The target is a DUF4286 family protein from Bacillota.

Target: MSEKKQYSMVVFSNHTKGLEREYLEWYAGQHIHDLLRIPGYVGCKFYELSDKQLSEGEQKYKYMIIWDIETDDIDSVTKEIKRRMDDGSTVFIPAFDSAYFDVTMSPITKYVTSKEIEGKSVEEVLEISELNKFVF

Starting binder: PRSAPLLRYLARRYPRRSAAELRRYLEILEELLEEVNRAGSSPKTDFWRALLEISIAFFRERLRELE

Modelled complex:
Amino acid sequence: MSEKKQYSMVVFSNHTKGLEREYLEWYAGQHIHDLLRIPGYVGCKFYELSDKQLSEGEQKYKYMIIWDIETDDIDSVTKEIKRRMDDGSTVFIPAFDSAYFDVTMSPITKYVTSKEIEGKSVEEVLEISELNKFVF
Amino acid sequence: PRSAPLLRYLARRYPRRSAAELRRYLEILEELLEEVNRAGSSPKTDFWRALLEISIAFFRERLRELE
């Protein structure tokens, strides 16, 4: 039995101009649930661009979602999404701007928390860092 | 994409709307369709053109029912 691996699918998107309400109603009420029915999709969190940014400049996307995926066959998940888009069982609407950006990512580290480093010196943290396995 | 799932979604989520709302949707979608048509044919543009055509037809019929 192959072990399941974790992935994140990150999608940056916008609403069609004038259709923000329709976009949000569809995303939160239909789209999220459609994708969570796909084997391998185990969760998500949907975000809007915050008022305050570290960097100045034009922000290309107002919305972002992170999909949590657990699967032993990432290709099968990708094929199933495409199949459901093609047959319409994963519904898309024109309020979703077609110039979105998506990427599927593999984790390099486990989930790392501030509690794991609480009370530790820089030297102590370096000894436990999962990134120490990279050769620079 | 197949038209039936999108039409069912539109019918459930967009019950009869005012003529003003329908005209607003149509203005936005028809302008967007013109942009997609100028982009030519590709698998991506064909997909989005189909969504637009199905949606426009739905809202046109609903507007016609009010007039």

Every structure, contact and binding effect described here was computed from models, and none was measured in a laboratory.

## Candidate 1: P1L and L6A

Binder P1 sat loosely near the target's M85 and D86, while L6, in helix 1, lay lightly beside target V91, F92 and I93. With both substitutions, the modelled interaction got weaker, and the working design stayed as it was. L1 kept its loose contacts, but A6 reached only V91. Alanine's smaller side chain probably left less greasy surface against the target.

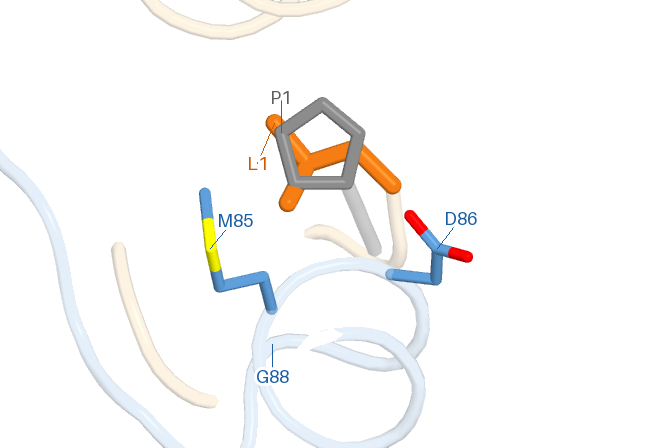
Close-up of P1L near target residues M85, D86 and G88, with the old side chain in gray, the new one in orange and the target in blue. Throughout, dashed lines are the polar contacts of just the one model drawn; some don't hold up in repeat predictions, and the text doesn't count them.

## Candidate 2: L29Q and S55A

L29 in helix 2 and S55 in helix 3 both rested against the target's P94. Exchanging them left the predicted binding about level, so neither substitution was carried forward. Q29 and A55 still met P94, which may be why so little changed. Elsewhere, the binder's R13 gained a salt bridge with target E25.

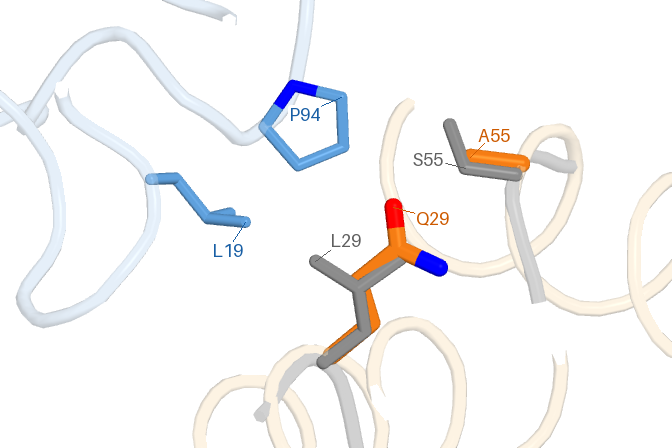
Close-up of L29Q and S55A near target residues L19 and P94.

## Candidate 3: R2Q and I28R

R2, near the start of helix 1, lay against target D87. I28, in helix 2, was tucked against target G18 and L19. This candidate was inferior by the score, and the working design was kept. Q2 still met D87. R28 left G18, lay against K17 and L19, and its side chain hydrogen-bonded to K17's backbone. A charged group probably suits this spot less well than a greasy one.

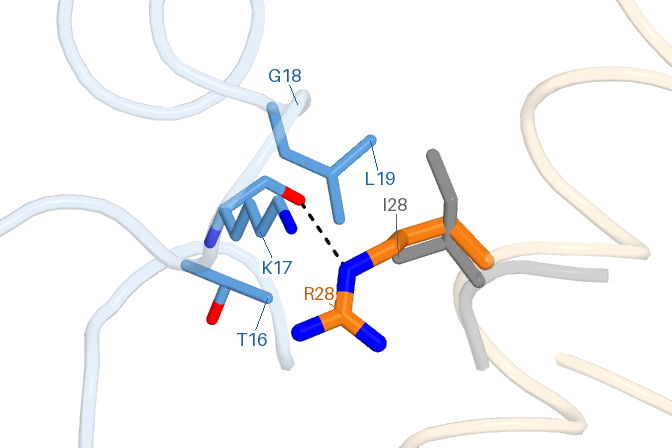
Close-up of I28R near target residues T16, K17, G18 and L19.

## Candidate 4: P5N and W48T

P5 in helix 1 touched target G88, and W48 in helix 3 covered target F92, F96 and S98. The pair of substitutions was predicted to leave the complex about as stable as before, and the working design did not change. The side chain of N5 hydrogen-bonded to G88's backbone, whereas T48 kept only a loose contact with S98. The new polar contact may have offset the lost aromatic surface.

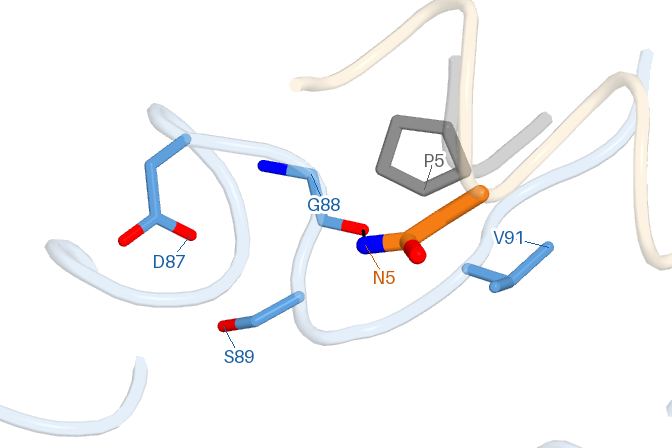
Close-up of P5N near target residues D87, G88, S89 and V91.

## Candidate 5: K44W and F47V

Both positions are in helix 3. The side chain of K44 hydrogen-bonded to the backbone of target S98, and F47 lay against target M85 and F92. The double substitution was predicted to destabilize the complex and was dropped. W44 still covered S98 but lost the hydrogen bond, and V47 held no lasting contact with the target. Valine is smaller than phenylalanine and has no ring, so it probably fell short.

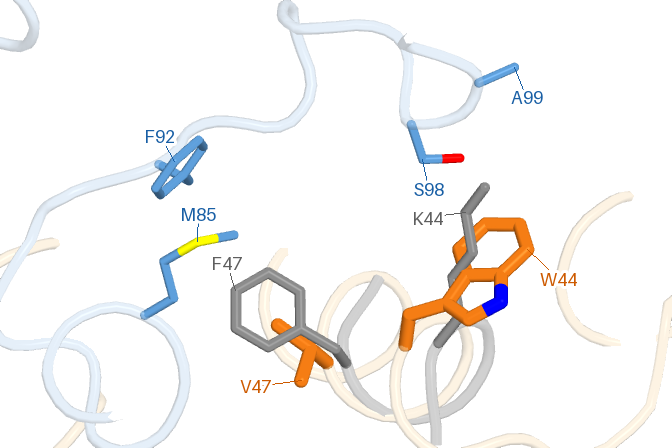
Close-up of K44W and F47V near target residues M85, F92, S98 and A99.

## Candidate 6: R13Y and L51F

R13, in helix 1, used its side chain to hydrogen-bond to the backbone of target G29. L51, in helix 3, sat against target F92 and I93. Here the modelled interaction became much weaker, and the working design stood. Y13 only grazed E25 and G29, F51 kept F92 but not I93, and the neighboring F47 lost F92. Phenylalanine is bulkier than leucine, so crowding is one possible cause.

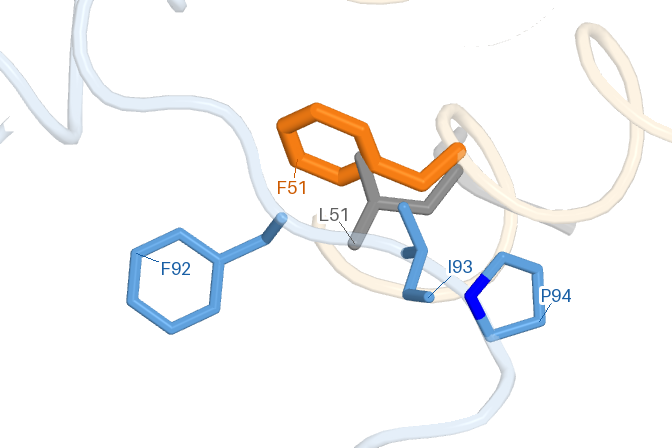
Close-up of L51F near target residues F92, I93 and P94.

## Candidate 7: R24K and L29S

R24, in helix 2, paired with target E22 in a salt bridge and hydrogen-bonded through its side chain to the backbone of G18. L29 rested on target P94. By the score, this candidate and the working design were nearly equal, so the latter was retained. K24 kept the G18 hydrogen bond but not the salt bridge, and S29 met P94 only loosely. New salt bridges, from binder R17 to target E25 and from binder E21 to target R21, may have compensated.

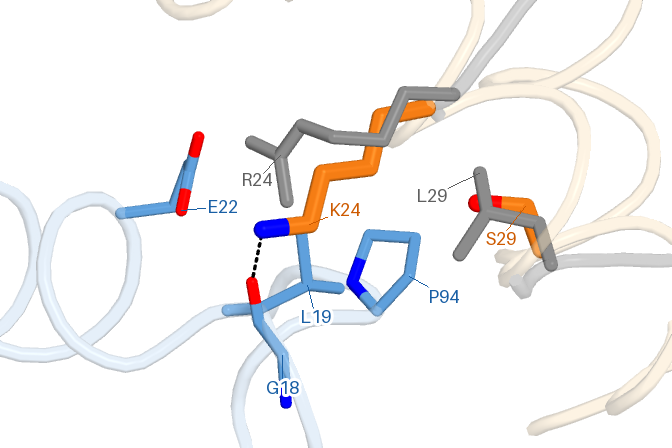
Close-up of R24K and L29S near target residues G18, L19, E22 and P94.

## Candidate 8: P5N and L51V

P5 touched target G88, and L51 lay against target F92 and I93. Together these substitutions were predicted to stabilize the complex, and both were carried into the working design. The side chain of N5 hydrogen-bonded to G88's backbone, V51 settled against I93 and P94, R2 gained a hydrogen bond to D86's backbone, and R13 formed a salt bridge with E25. Asparagine offers a polar side chain that proline lacks, which probably helped, though the pair cannot be separated.

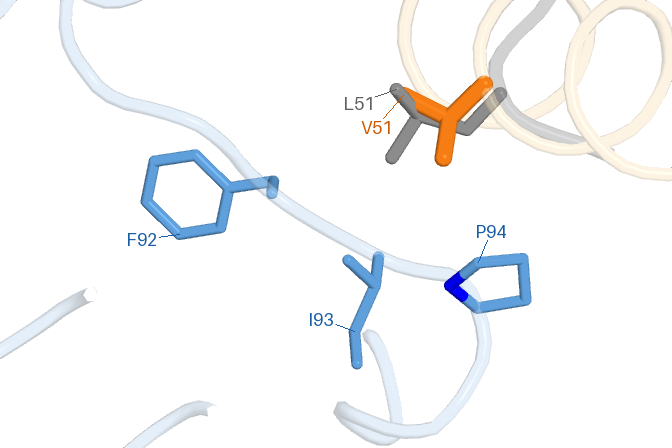
Close-up of L51V near target residues F92, I93 and P94.

## Candidate 9: K44R and F47H

In the working design, K44 still hydrogen-bonded to the backbone of target S98, and F47 still covered target M85 and F92. The new pair was inferior by the score, and it was not kept. R44 preserved the hydrogen bond but leaned on Y100 instead of S98, while H47 made only slight contact with M85 and F92. Histidine is more polar than phenylalanine, which probably suits this greasy patch less.

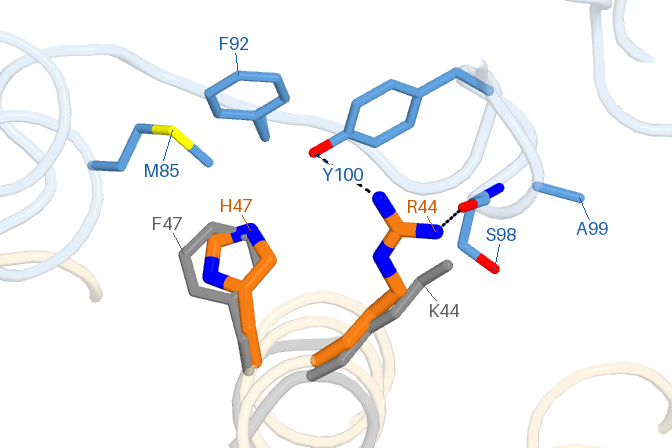
Close-up of K44R and F47H near target residues M85, F92, S98, A99 and Y100.

## Candidate 10: Y25L and L29I

Y25, in helix 2, lay against target L19 and E22 and hydrogen-bonded to E22. L29 rested on target P94. These substitutions were predicted to weaken binding, leaving the working design in place. I29 still met P94, but L25 touched only E22 and lost the hydrogen bond. Leucine has no hydroxyl group with which to make one.

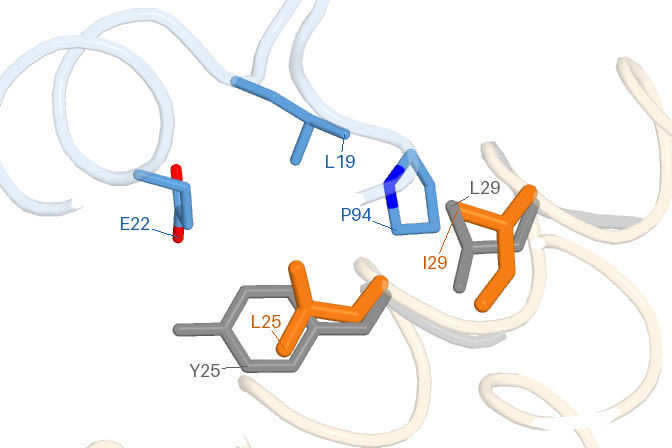
Close-up of Y25L and L29I near target residues L19, E22 and P94.

## Candidate 11: Y9V and L52I

Y9, in helix 1, spread over target W26, Q30, V91 and I93, and L52, in helix 3, sat against target P94. The complex was predicted to be strongly destabilized, and the working design remained. V9 kept only Q30 and V91, I52 loosened from P94, and R13 lost its salt bridge with E25. Valine is much smaller than tyrosine and probably could not cover the same area.

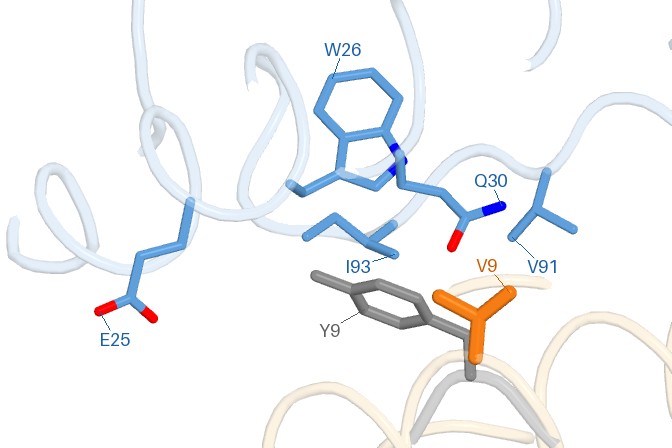
Close-up of Y9V near target residues E25, W26, Q30, V91 and I93.

## Candidate 12: L6V and L32F

L6 lay lightly beside target V91, F92 and I93; L32, in helix 2, was loosely placed near target T16 and P94. The modelled interaction got far weaker with both changed, so neither was adopted. V6 lost its contact with I93, yet F32 rested more firmly on P94. These modest shifts do not explain so large a drop.

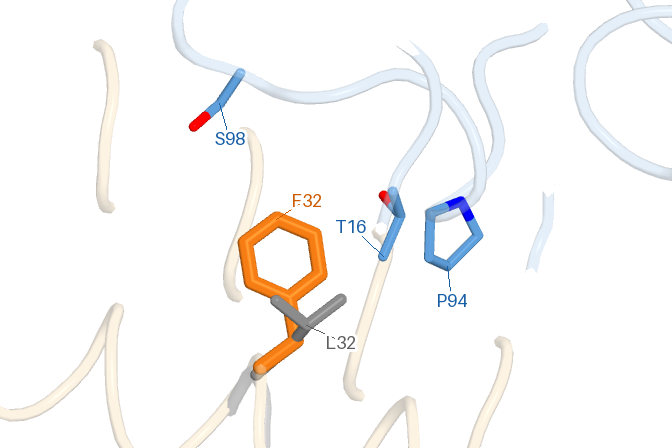
Close-up of L32F near target residues T16, P94 and S98.

## Candidate 13: Y25L and I28E

Y25 held target L19 and E22, with a hydrogen bond to E22, and I28 sat against target G18 and L19. This combination was greatly inferior by the score and was set aside. L25 was left with slight contacts, E28 moved to K17, and R13 lost its salt bridge with E25. Even with opposite charges near each other, E28 probably did not make up for the lost greasy contact.

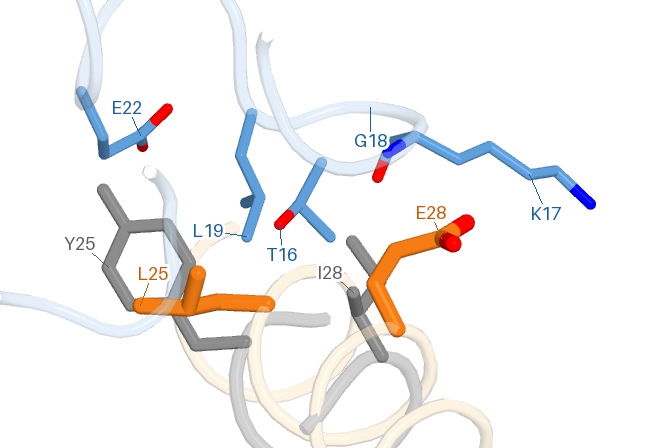
Close-up of Y25L and I28E near target residues T16, K17, G18, L19 and E22.

## Candidate 14: R24I and K44V

The side chain of R24 hydrogen-bonded to G18's backbone and formed a salt bridge with target E22; that of K44 hydrogen-bonded to S98's backbone. Substituting both was predicted to destabilize the complex, and the working design was unchanged. Neither I24 nor V44 kept a lasting contact with the target. Both new side chains are uncharged and cannot hydrogen-bond, which probably accounts for the loss.

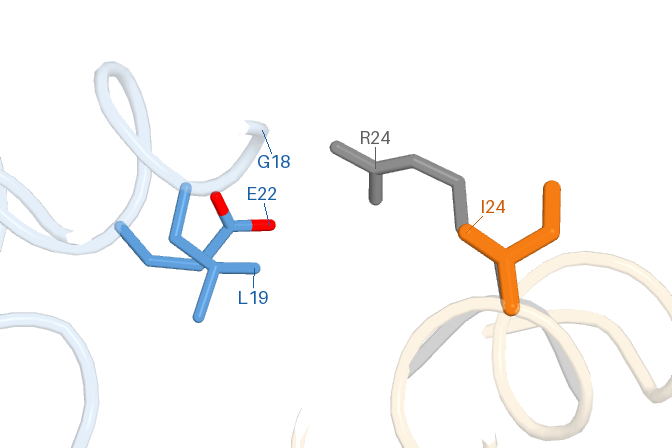
Close-up of R24I near target residues G18, L19 and E22.

## Candidate 15: I28L and L29R

I28 lay against target G18 and L19, and its neighbor L29 against target P94. Predicted binding fell sharply, and both substitutions were discarded. L28 kept L19 but not G18, while R29 left P94 for a slight contact with L19. Nearby, R24 lost its hydrogen bond to G18's backbone, and Y25 lost L19. A large charged side chain at position 29 probably disturbed this greasy region.

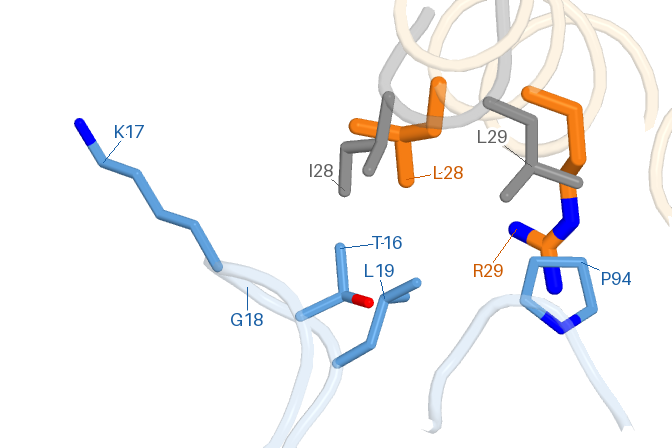
Close-up of I28L and L29R near target residues T16, K17, G18, L19 and P94.

## Candidate 16: Y14N and Y25N

Y14, in the loop after helix 1, lay against target E22. Y25 touched L19 and E22 and hydrogen-bonded to E22. The modelled interaction weakened, so the working design was kept. N14 had no lasting contact, and N25 only brushed L19 and E22. Asparagine is smaller and has no aromatic ring, so it probably covered too little.

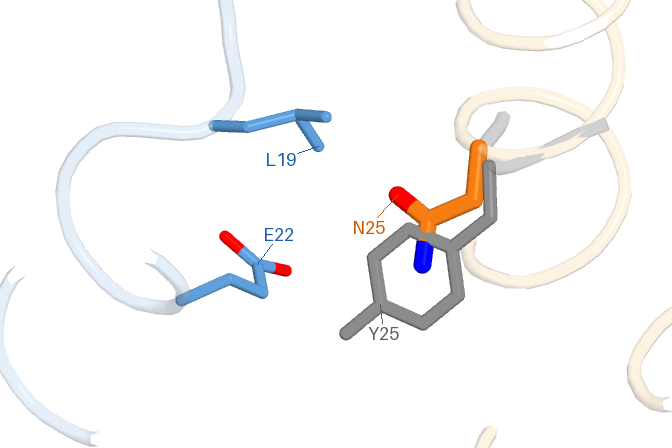
Close-up of Y25N near target residues L19 and E22.

## Candidate 17: L6V and K44L

L6 sat lightly by target V91, F92 and I93, and K44 hydrogen-bonded through its side chain to S98's backbone. The score put this candidate far below the working design, which was retained. V6 no longer reached I93, and L44 held no lasting contact. Leucine cannot replace lysine's hydrogen bond, a likely part of the loss.

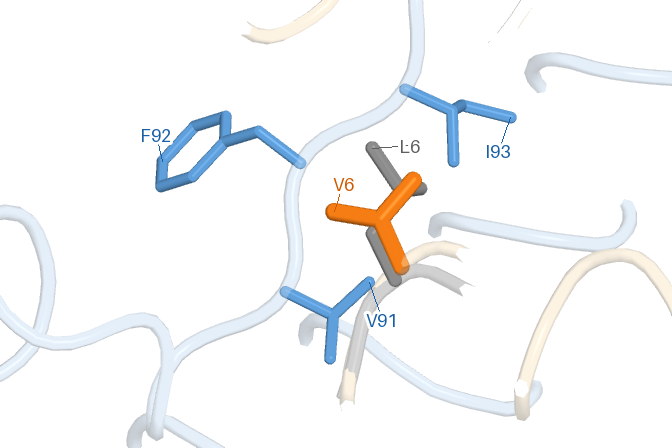
Close-up of L6V near target residues V91, F92 and I93.

## Candidate 18: R2L and L52A

R2 hydrogen-bonded through its side chain to D86's backbone, shared a backbone-to-backbone hydrogen bond with target D87, and touched G88. L52 rested on target P94. The pair was superior by the score, and both substitutions joined the working design. L2 kept only the backbone bond to D87, and A52 had no lasting contact. The side chain of N5 switched its hydrogen bond from G88's backbone to D87's, and W48 added M85. The contacts do not clearly explain the gain.

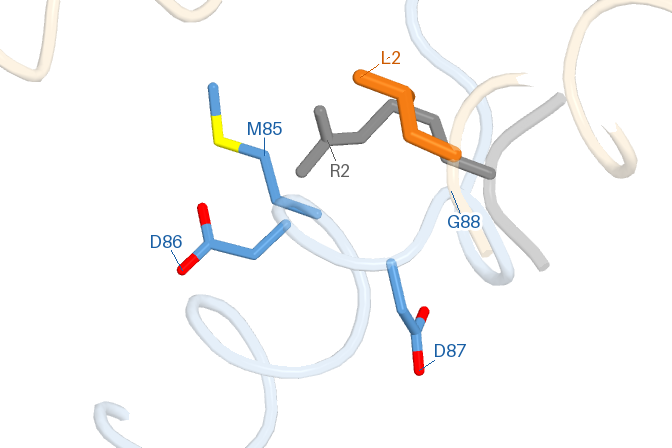
Close-up of R2L near target residues M85, D86, D87 and G88.

## Candidate 19: L2I and F47H

L2 held target D87 through a backbone-to-backbone hydrogen bond, and F47 covered target M85 and F92. Changing both was predicted to weaken the complex, and the working design was left alone. I2 touched G88 but lost the backbone bond, N5 returned to G88's backbone, and H47 kept only slight contacts. The more polar histidine was probably again a poor match for M85 and F92.

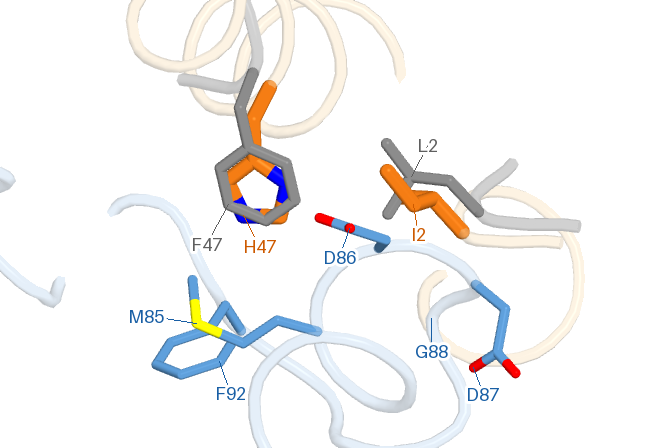
Close-up of L2I and F47H near target residues M85, D86, D87, G88 and F92.

## What this target wants from a binder

The best design overall was the one reached with candidate 18. It carries R2L, P5N, L51V and L52A, and is predicted to bind better than the start.

Final design: PLSANLLRYLARRYPRRSAAELRRYLEILEELLEEVNRAGSSPKTDFWRAVAEISIAFFRERLRELE

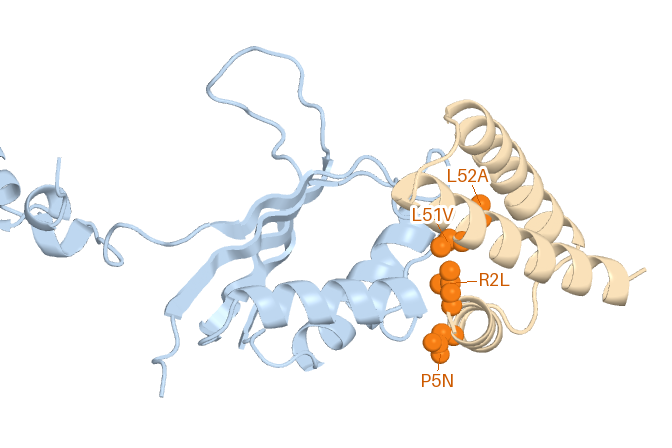
The whole final complex, with the target in pale blue, the binder in pale orange and the side chains that differ from the start as orange spheres.

Substitutions came in pairs, so these lessons are what the predictions favor, not proven effects of single residues.

In helix 1, the predictions favor a broad aromatic at position 9, where tyrosine spans target W26, Q30, V91 and I93. Position 6 favors full-sized leucine: alanine and valine both appeared only in weaker candidates. Asparagine at 5 can hydrogen-bond to the target's backbone around D87 and G88, and leucine at 2 was part of a gain.

In helix 2, tyrosine at 25 suits L19 and E22, and isoleucine at 28 suits G18 and L19; every replacement tried at either position came with a loss. Position 24 seems to need a positive charge, since lysine was tolerated but isoleucine came with a loss. Position 29, facing P94, accepted glutamine or serine, while arginine came with a large loss.

In helix 3, lysine at 44 reaches S98's backbone, and none of its four replacements kept pace. Phenylalanine at 47 fits M85 and F92 better than valine or histidine appeared to. Valine at 51 belonged to a winning pair, whereas phenylalanine there belonged to a much weaker one. Positions 52 and 55 tolerated alanine, so contact with P94 there seems less critical.

Above all, avoid shrinking the aromatics at 9, 25 and 47, putting charge at 28, or removing the polar side chains at 24 and 44.